Binding the side of a cyanobacterial low-complexity protein

How does a small protein grip a surface where greasy rings, glycine backbones and charged groups lie side by side? It has to cover the nonpolar parts without leaving the polar ones stranded, away from both water and a partner. That is the problem posed by this target, a low-complexity protein from Cyanobacteriota, and the candidate is a minibinder of 92 residues.

Target sequence: MHAYTRYSLDLLTQNYSRGQIQFHHLDLRHVSLEGIKLPFVEFIDCNLSGLNLSGAFMPGGVFTHSILRKSKLNWANLIGSDFFRADLSGAQLNRALLSGAKLTGIKLQGAVLREAVLSGSDLRGANLKQACLRGANLSHANLQGADLREADLTNADLDGANLIGAMMPDNTYMDYSFDMLPAGAE

Starting binder sequence: DEATRKIEELAQRLLPVVLATAPDDALLRRATNEFLDEFARENPGFRVLRKVIQNGLVALRVKMGETRFHVLVNAKGEIFIFNVGPGDSSDD

This is the structural model for those sequences.
Amino acid sequence: MHAYTRYSLDLLTQNYSRGQIQFHHLDLRHVSLEGIKLPFVEFIDCNLSGLNLSGAFMPGGVFTHSILRKSKLNWANLIGSDFFRADLSGAQLNRALLSGAKLTGIKLQGAVLREAVLSGSDLRGANLKQACLRGANLSHANLQGADLREADLTNADLDGANLIGAMMPDNTYMDYSFDMLPAGAE
Amino acid sequence: DEATRKIEELAQRLLPVVLATAPDDALLRRATNEFLDEFARENPGFRVLRKVIQNGLVALRVKMGETRFHVLVNAKGEIFIFNVGPGDSSDD
Repeated sequence: MHAYTRYSLDLLTQNYSRGQIQFHHLDLRHVSLEGIKLPFVEFIDCNLSGLNLSGAFMPGGVFTHSILRKSKLNWANLIGSDFFRADLSGAQLNRALLSGAKLTGIKLQGAVLREAVLSGSDLRGANLKQACLRGANLSHANLQGADLREADLTNADLDGANLIGAMMPDNTYMDYSFDMLPAGAE
Repeated sequence: DEATRKIEELAQRLLPVVLATAPDDALLRRATNEFLDEFARENPGFRVLRKVIQNGLVALRVKMGETRFHVLVNAKGEIFIFNVGPGDSSDD
């Protein structure tokens, strides 16, 4: 078990306002940061399980190696954020703005992303098993090799999305086609 | 101070670029990058550290001299400037 430093809202906002944007190994479990404005904040190797970030303004945020299980990120602005190796299993991301986000290999198993905006995001190899993506905007998202088994894609916008190699909600596998074969697969 | 005034100038000059090019993300990206290159030529102490140019938002982490700023401009005409000080060890 990695040791975490217990943090409060007051200490976080105080340090951010003094110029600290990178935070390592924080314990912010079940804290409420609803509506907070922290552009480009970095939470690296943090335990953010159950954290309430609903409505937060965090474009360009970094959550590398952080645990956000069952966190609330509804309505959050996370445009261009980076969730490399982050775990958001069971998180709520309804109407979250994740356009252009780097979500490669993210764990979103059982997450709720109703009407989330994921346009142009990088979801290669994402675990989206049993995720709710009803009405989500996935236009031009890269879903190569993503696991969408049992995901709910009702009314999702997949225009221009790349699904080559994805496991589809009905447990089918998206195979390569002649005109979809990657040139560099050689 | 002088760095803050230059960053306020950056944001004010960027705003019409954003308003003229959103919602076309490809055009917004090209026009913003061209603007940032010109601003950097005009201001030798200016450097872009990180940028997000997407969905009508231009979000920048920049350095002006030894001071870091977060500058955000959107297609609704809103400008946000955060003076983040001399930075920390995570800065580029």

The site is mostly loops. Target residues P39, F40, F57, P59 and I79 supply nonpolar surface, while K37 and E42 bring charge and Y16 and S99 offer hydroxyl groups. The binder meets the site with four strands.

Every structure here, and every gain, loss or tie, is a computational estimate rather than a measurement. Each variant is compared with the reference, meaning the best design so far, and its substitutions are carried forward only if it ranks higher. Substitutions always refer to the binder.

1. If the binder takes on R50I and V52S, its engagement with the target will likely be severely impaired. Both positions lie on the first strand. In the reference, R50 rests on target F40 and forms a salt bridge with target E42, while V52 covers target I79 and G80. Isoleucine cannot form that bridge, and serine offers little nonpolar surface. The variant has no reliable modelled pose, and either substitution, or both, could be responsible.

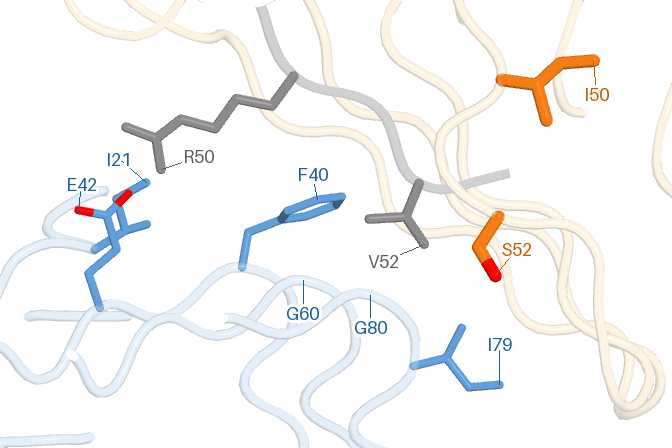
R50I and V52S near target F40, E42, I79 and G80, with old side chains in gray, new ones in orange and target residues in blue. Only one of the repeated predictions is pictured each time, with dashes for its possible hydrogen bonds; the text goes by what most predictions agree on, which may be fewer bonds.

2. Swap in V52I and the binder is predicted to bind much like the reference. Isoleucine keeps valine's contacts with target I79 and G80 and also reaches F40, while binder Q54 gains a hydrogen bond to the backbone of target S99. There seems to be room for a slightly larger beta-branched side chain, but with no clear benefit, valine stays.

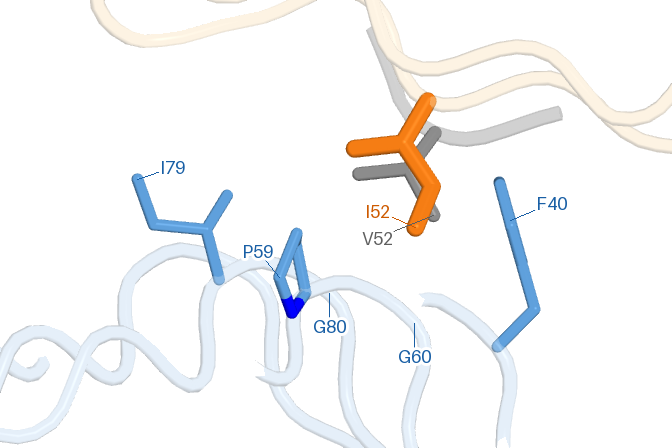
V52I beside target F40, I79 and G80.

3. The predicted change in binding for H70R is essentially none. On the third strand, H70 hydrogen bonds to target Y16 and the backbone of P39, and leans on F40. Arginine instead lies against target I21 and F40 and pairs with E42. The pose shifts, and binder R50 loses its own bridge to E42 and ends up near the like charge of target K102. The gains and losses appear to cancel, and histidine is retained.

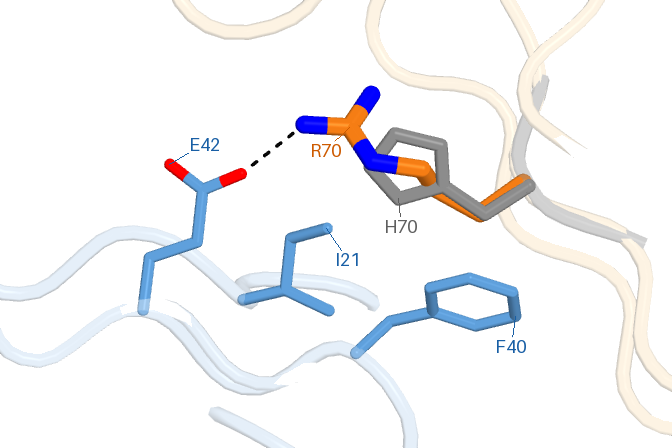
H70R with target I21, F40 and E42, the old binder overlaid on the new pose.

4. Honestly, R50E looks like a big step backward in the prediction. The substitution puts a negative charge where arginine paired with the negative target E42 and lay against F40, and no dependable pose emerges. Trading attraction for repulsion is a plausible cause. Together with the first variant, this suggests that the arginine's contacts matter.

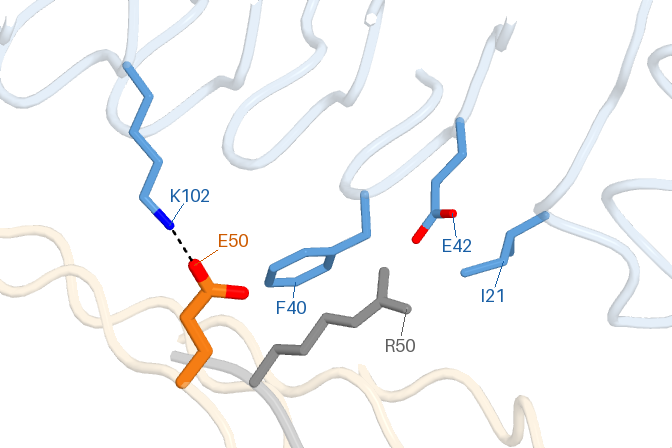
R50E among target I21, F40, E42 and K102.

5. With P23K and D88P, the binder's engagement with the target will likely be preserved. Both are loop positions. Residue 23 makes no lasting target contact as either proline or lysine. D88 only grazes target G19, I21 and Q22, and proline grazes just G19. Binder A59 picks up a contact with target P59, but these peripheral changes seem to matter little, and neither is kept.

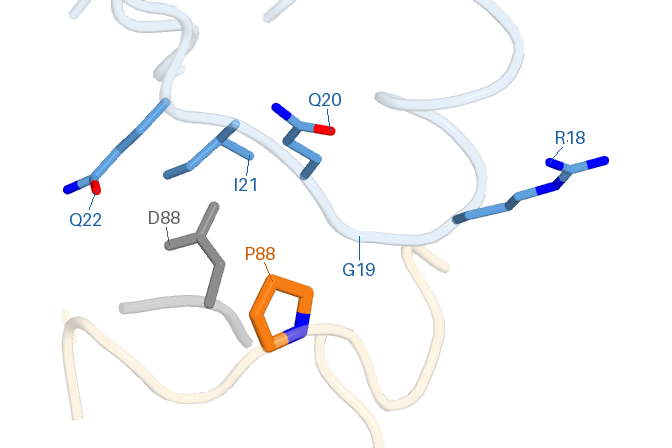
D88P alongside the target stretch from R18 to Q22.

6. Swap in L60R and F82Y and the expected result is a far weaker binder, with no trustworthy pose. In the reference, L60 on the second strand hardly meets target F40, and F82 on the fourth sits against target P39. Because strand side chains alternate faces, L60 may point toward the binder's own core, where a charge would be costly. Tyrosine's added hydroxyl could also fit poorly, and this pair cannot separate the two explanations.

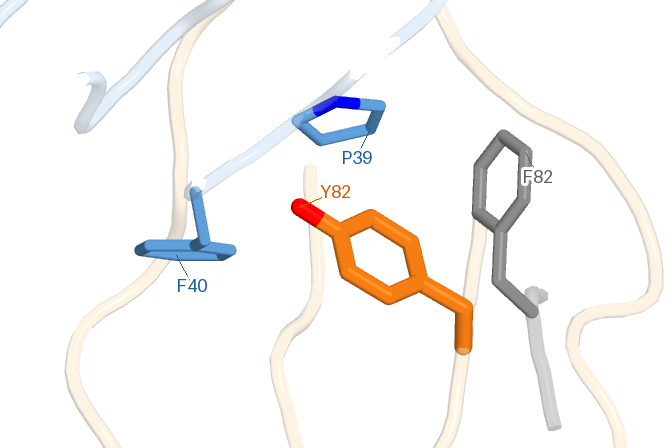
F82Y near target P39 and F40, the variant overlaid on the earlier design's pose.

7. For D88L, the computed change in binding is a decrease. The loop aspartate only brushes target G19, I21 and Q22, yet with leucine the binder can no longer be placed with confidence. Such faint contacts do not explain the loss. Nor does removing the charge seem enough, since proline is tolerated here in variant 5.

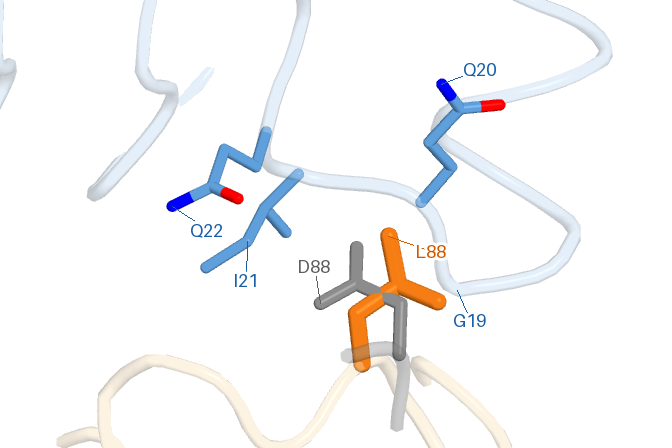
D88L next to target G19, Q20, I21 and Q22.

8. R61V, frankly, looks like a major setback for predicted binding. From the second strand, R61 lies across target I21 and F40, and the valine variant finds no convincing pose. Arginine is more than a charge: its long chain and flat tip can cover nonpolar surface. Valine probably lacks the reach to do the same.

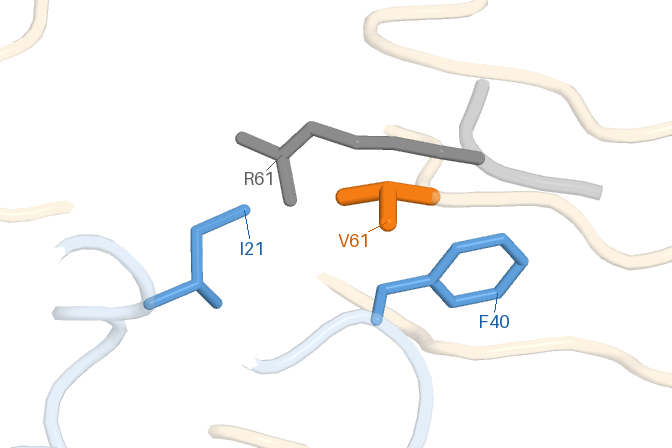
R61V with target I21 and F40.

9. If the binder takes on F80H and D88Q, its hold on the target is expected to stay about the same. On the fourth strand, F80 skims target K37, whereas histidine has no persistent contact. In the loop, glutamine settles against target Q20, and binder A59 again meets target P59. These small adjustments bring no clear advantage, so the starting design remains the reference.

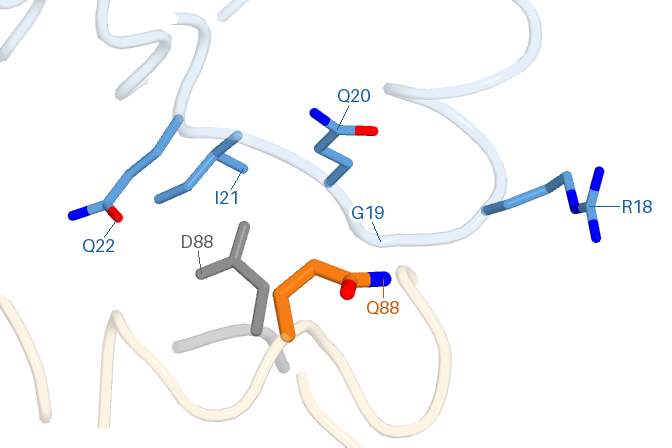
D88Q beside target residues R18 through Q22.

10. Swap in F80D and the design ends up a stronger predicted binder. Phenylalanine was scarcely touching target K37, and aspartate has no steady partner either. Elsewhere, binder A59 gains contact with target P59, and binder L72 loses target P39. A negative charge near the lysine may suit this spot better than an underused ring or a histidine, though the contacts do not establish that. F80D is carried forward.

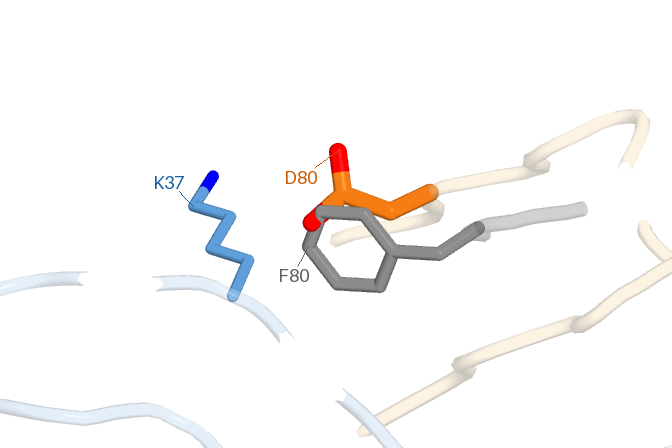
F80D and target K37.

11. The modelled change in binding for L72A is an increase. On the third strand, alanine touches target F57 just as leucine did. Around it, binder D80 now forms a salt bridge with target K37, binder F82 gains contact with target P39, and binder V84 meets target Y16, while the first strand gives up contacts with target G80 and G100. Less bulk at position 72 may let the fourth strand settle closer. L72A joins F80D in the reference.

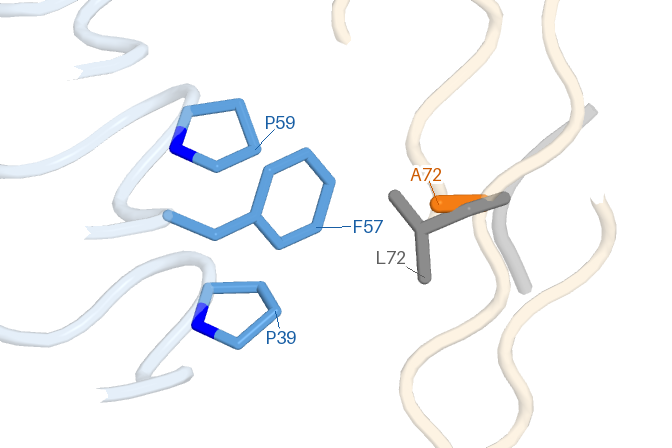
L72A facing target P39, F57 and P59.

12. Honestly, A59G looks like a step backward for computed binding. The methyl group of A59, on the second strand, nestles against target F40 and P59, while glycine retains only a glancing contact with F40. Removing the methyl probably leaves a gap, and glycine's flexibility may loosen the strand as well. Alanine stays.

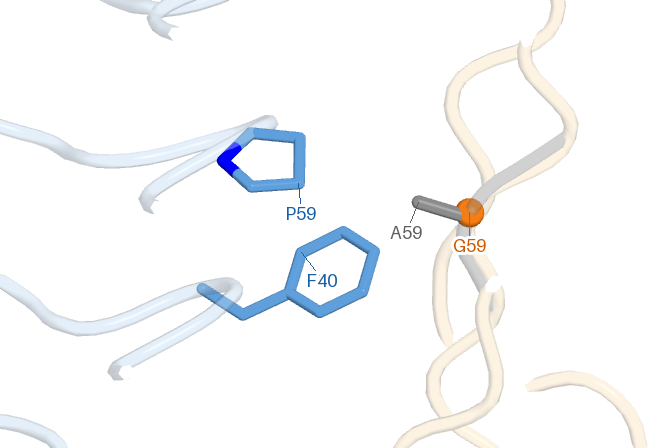
A59G by target F40 and P59.

13. Give the binder V84L and D88R, and its engagement with the target will likely be enhanced. On the fourth strand, V84 touches target Y16 and shares a backbone hydrogen bond with target G19, and leucine keeps only the Y16 contact. In the loop, arginine lies along target Q20, which aspartate merely brushed. New hydrogen bonds link binder R50 to the backbone of target G60 and the backbone of binder S90 to target Q22, and binder V52 regains target G80. The longer side chains may fit this edge better, but neither can be credited alone. Both enter the reference.

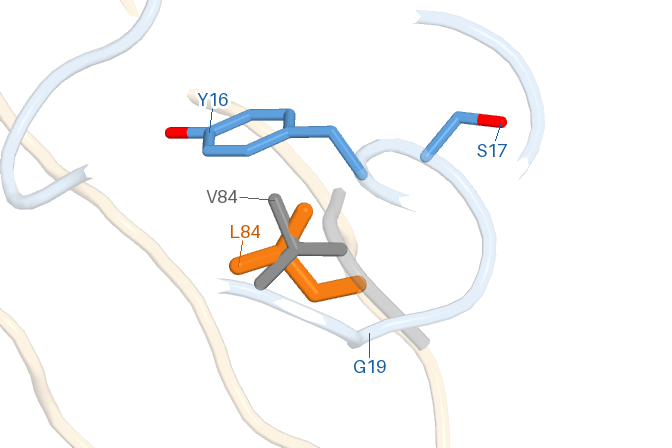
V84L near target Y16, S17 and G19.

14. Swap in L57S and A72L and the binder comes out much weaker in the prediction. L57, on the second strand, spans target F57, P59 and I79, whereas serine hardly reaches target F57 and N77. The restored L72 touches target P39 as well as F57, but other contacts disappear, including that of binder R61 with target I21. Uncovering a nonpolar patch is probably costly, although the pair also undoes the favorable L72A, so serine cannot take all the blame.

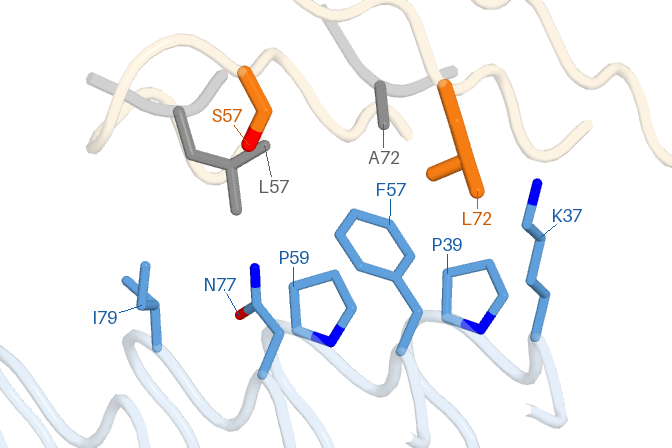
L57S and A72L with target P39, F57, P59, N77 and I79.

15. For F82M, the estimated change in binding is negligible. Methionine lies against target K37 and P39 as phenylalanine does, though binder R50 loses its hydrogen bond to the backbone of target G60. A flexible nonpolar chain can apparently stand in for the ring here. The reference keeps phenylalanine.

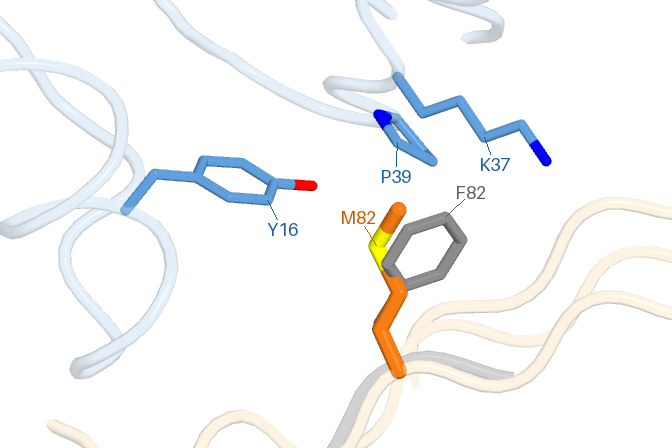
F82M beside target Y16, K37 and P39.

16. The variant with V52L and D91T looks, in the model, like a long step backward. In the reference, V52 fits against target F40, I79 and G80, while D91, near the binder's end, touches target I21 and Q22 and hydrogen bonds to the I21 backbone. The variant yields no reliable pose. Leucine branches farther from the backbone than valine or isoleucine and may fit badly, or threonine may disrupt the tail's contacts. Neither substitution is kept.

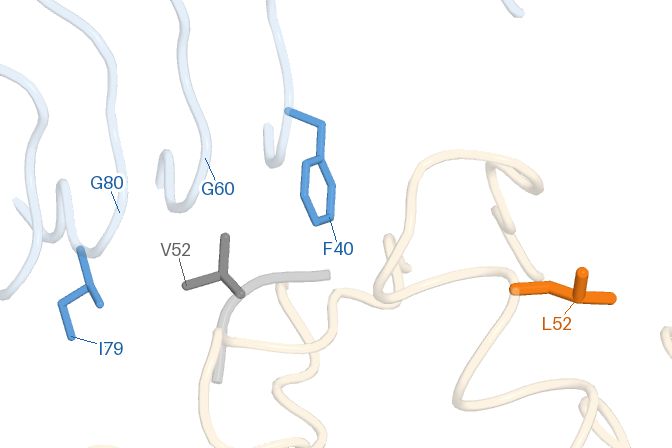
V52L near target F40, G60, I79 and G80, the variant overlaid on the earlier design's pose.

The best design overall is variant 13, which carries L72A, F80D, V84L and D88R. It is predicted to bind far better than the start, and its interface is modelled with confidence.

Final binder sequence: DEATRKIEELAQRLLPVVLATAPDDALLRRATNEFLDEFARENPGFRVLRKVIQNGLVALRVKMGETRFHVAVNAKGEIDIFNLGPGRSSDD

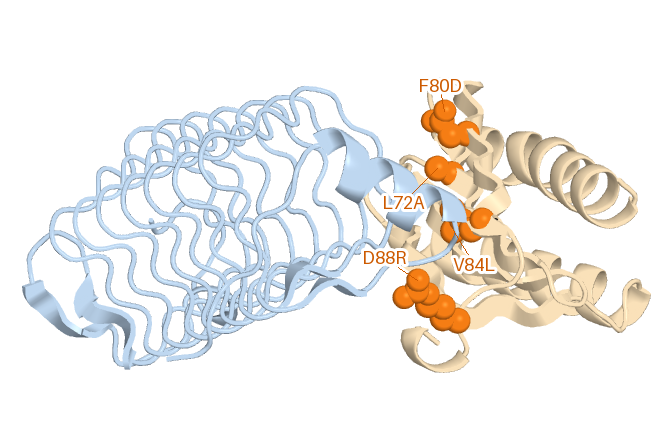
The whole final complex, with the target in pale blue, the binder in pale orange and the side chains that differ from the start as orange spheres.

So what does this target want? The predictions favor closely fitted nonpolar side chains over target F40, F57, P59 and I79. On the binder, that means valine or isoleucine at 52, leucine at 57, and alanine at both 59 and 72. Size needs judging position by position, since alanine beats leucine at 72 and also beats glycine at 59. Phenylalanine or methionine at binder position 82 covers target P39.

Around that center, the predictions favor binder R50 paired with target E42, the long binder R61 across target I21 and F40, and binder D80 near target K37. Binder H70 supplies hydrogen bonds to target Y16 and the P39 backbone, though arginine does about as well in a shifted pose. At the edge, binder L84 and R88 are favored as a pair, against target Y16 and Q20.

The clearest things to avoid in the binder are a negative charge at 50, a short side chain such as valine at 61, glycine at 59 and leucine at 88. R50I with V52S, L60R with F82Y, L57S with A72L, and V52L with D91T are all predicted to be very costly, but those warnings apply to the pairs.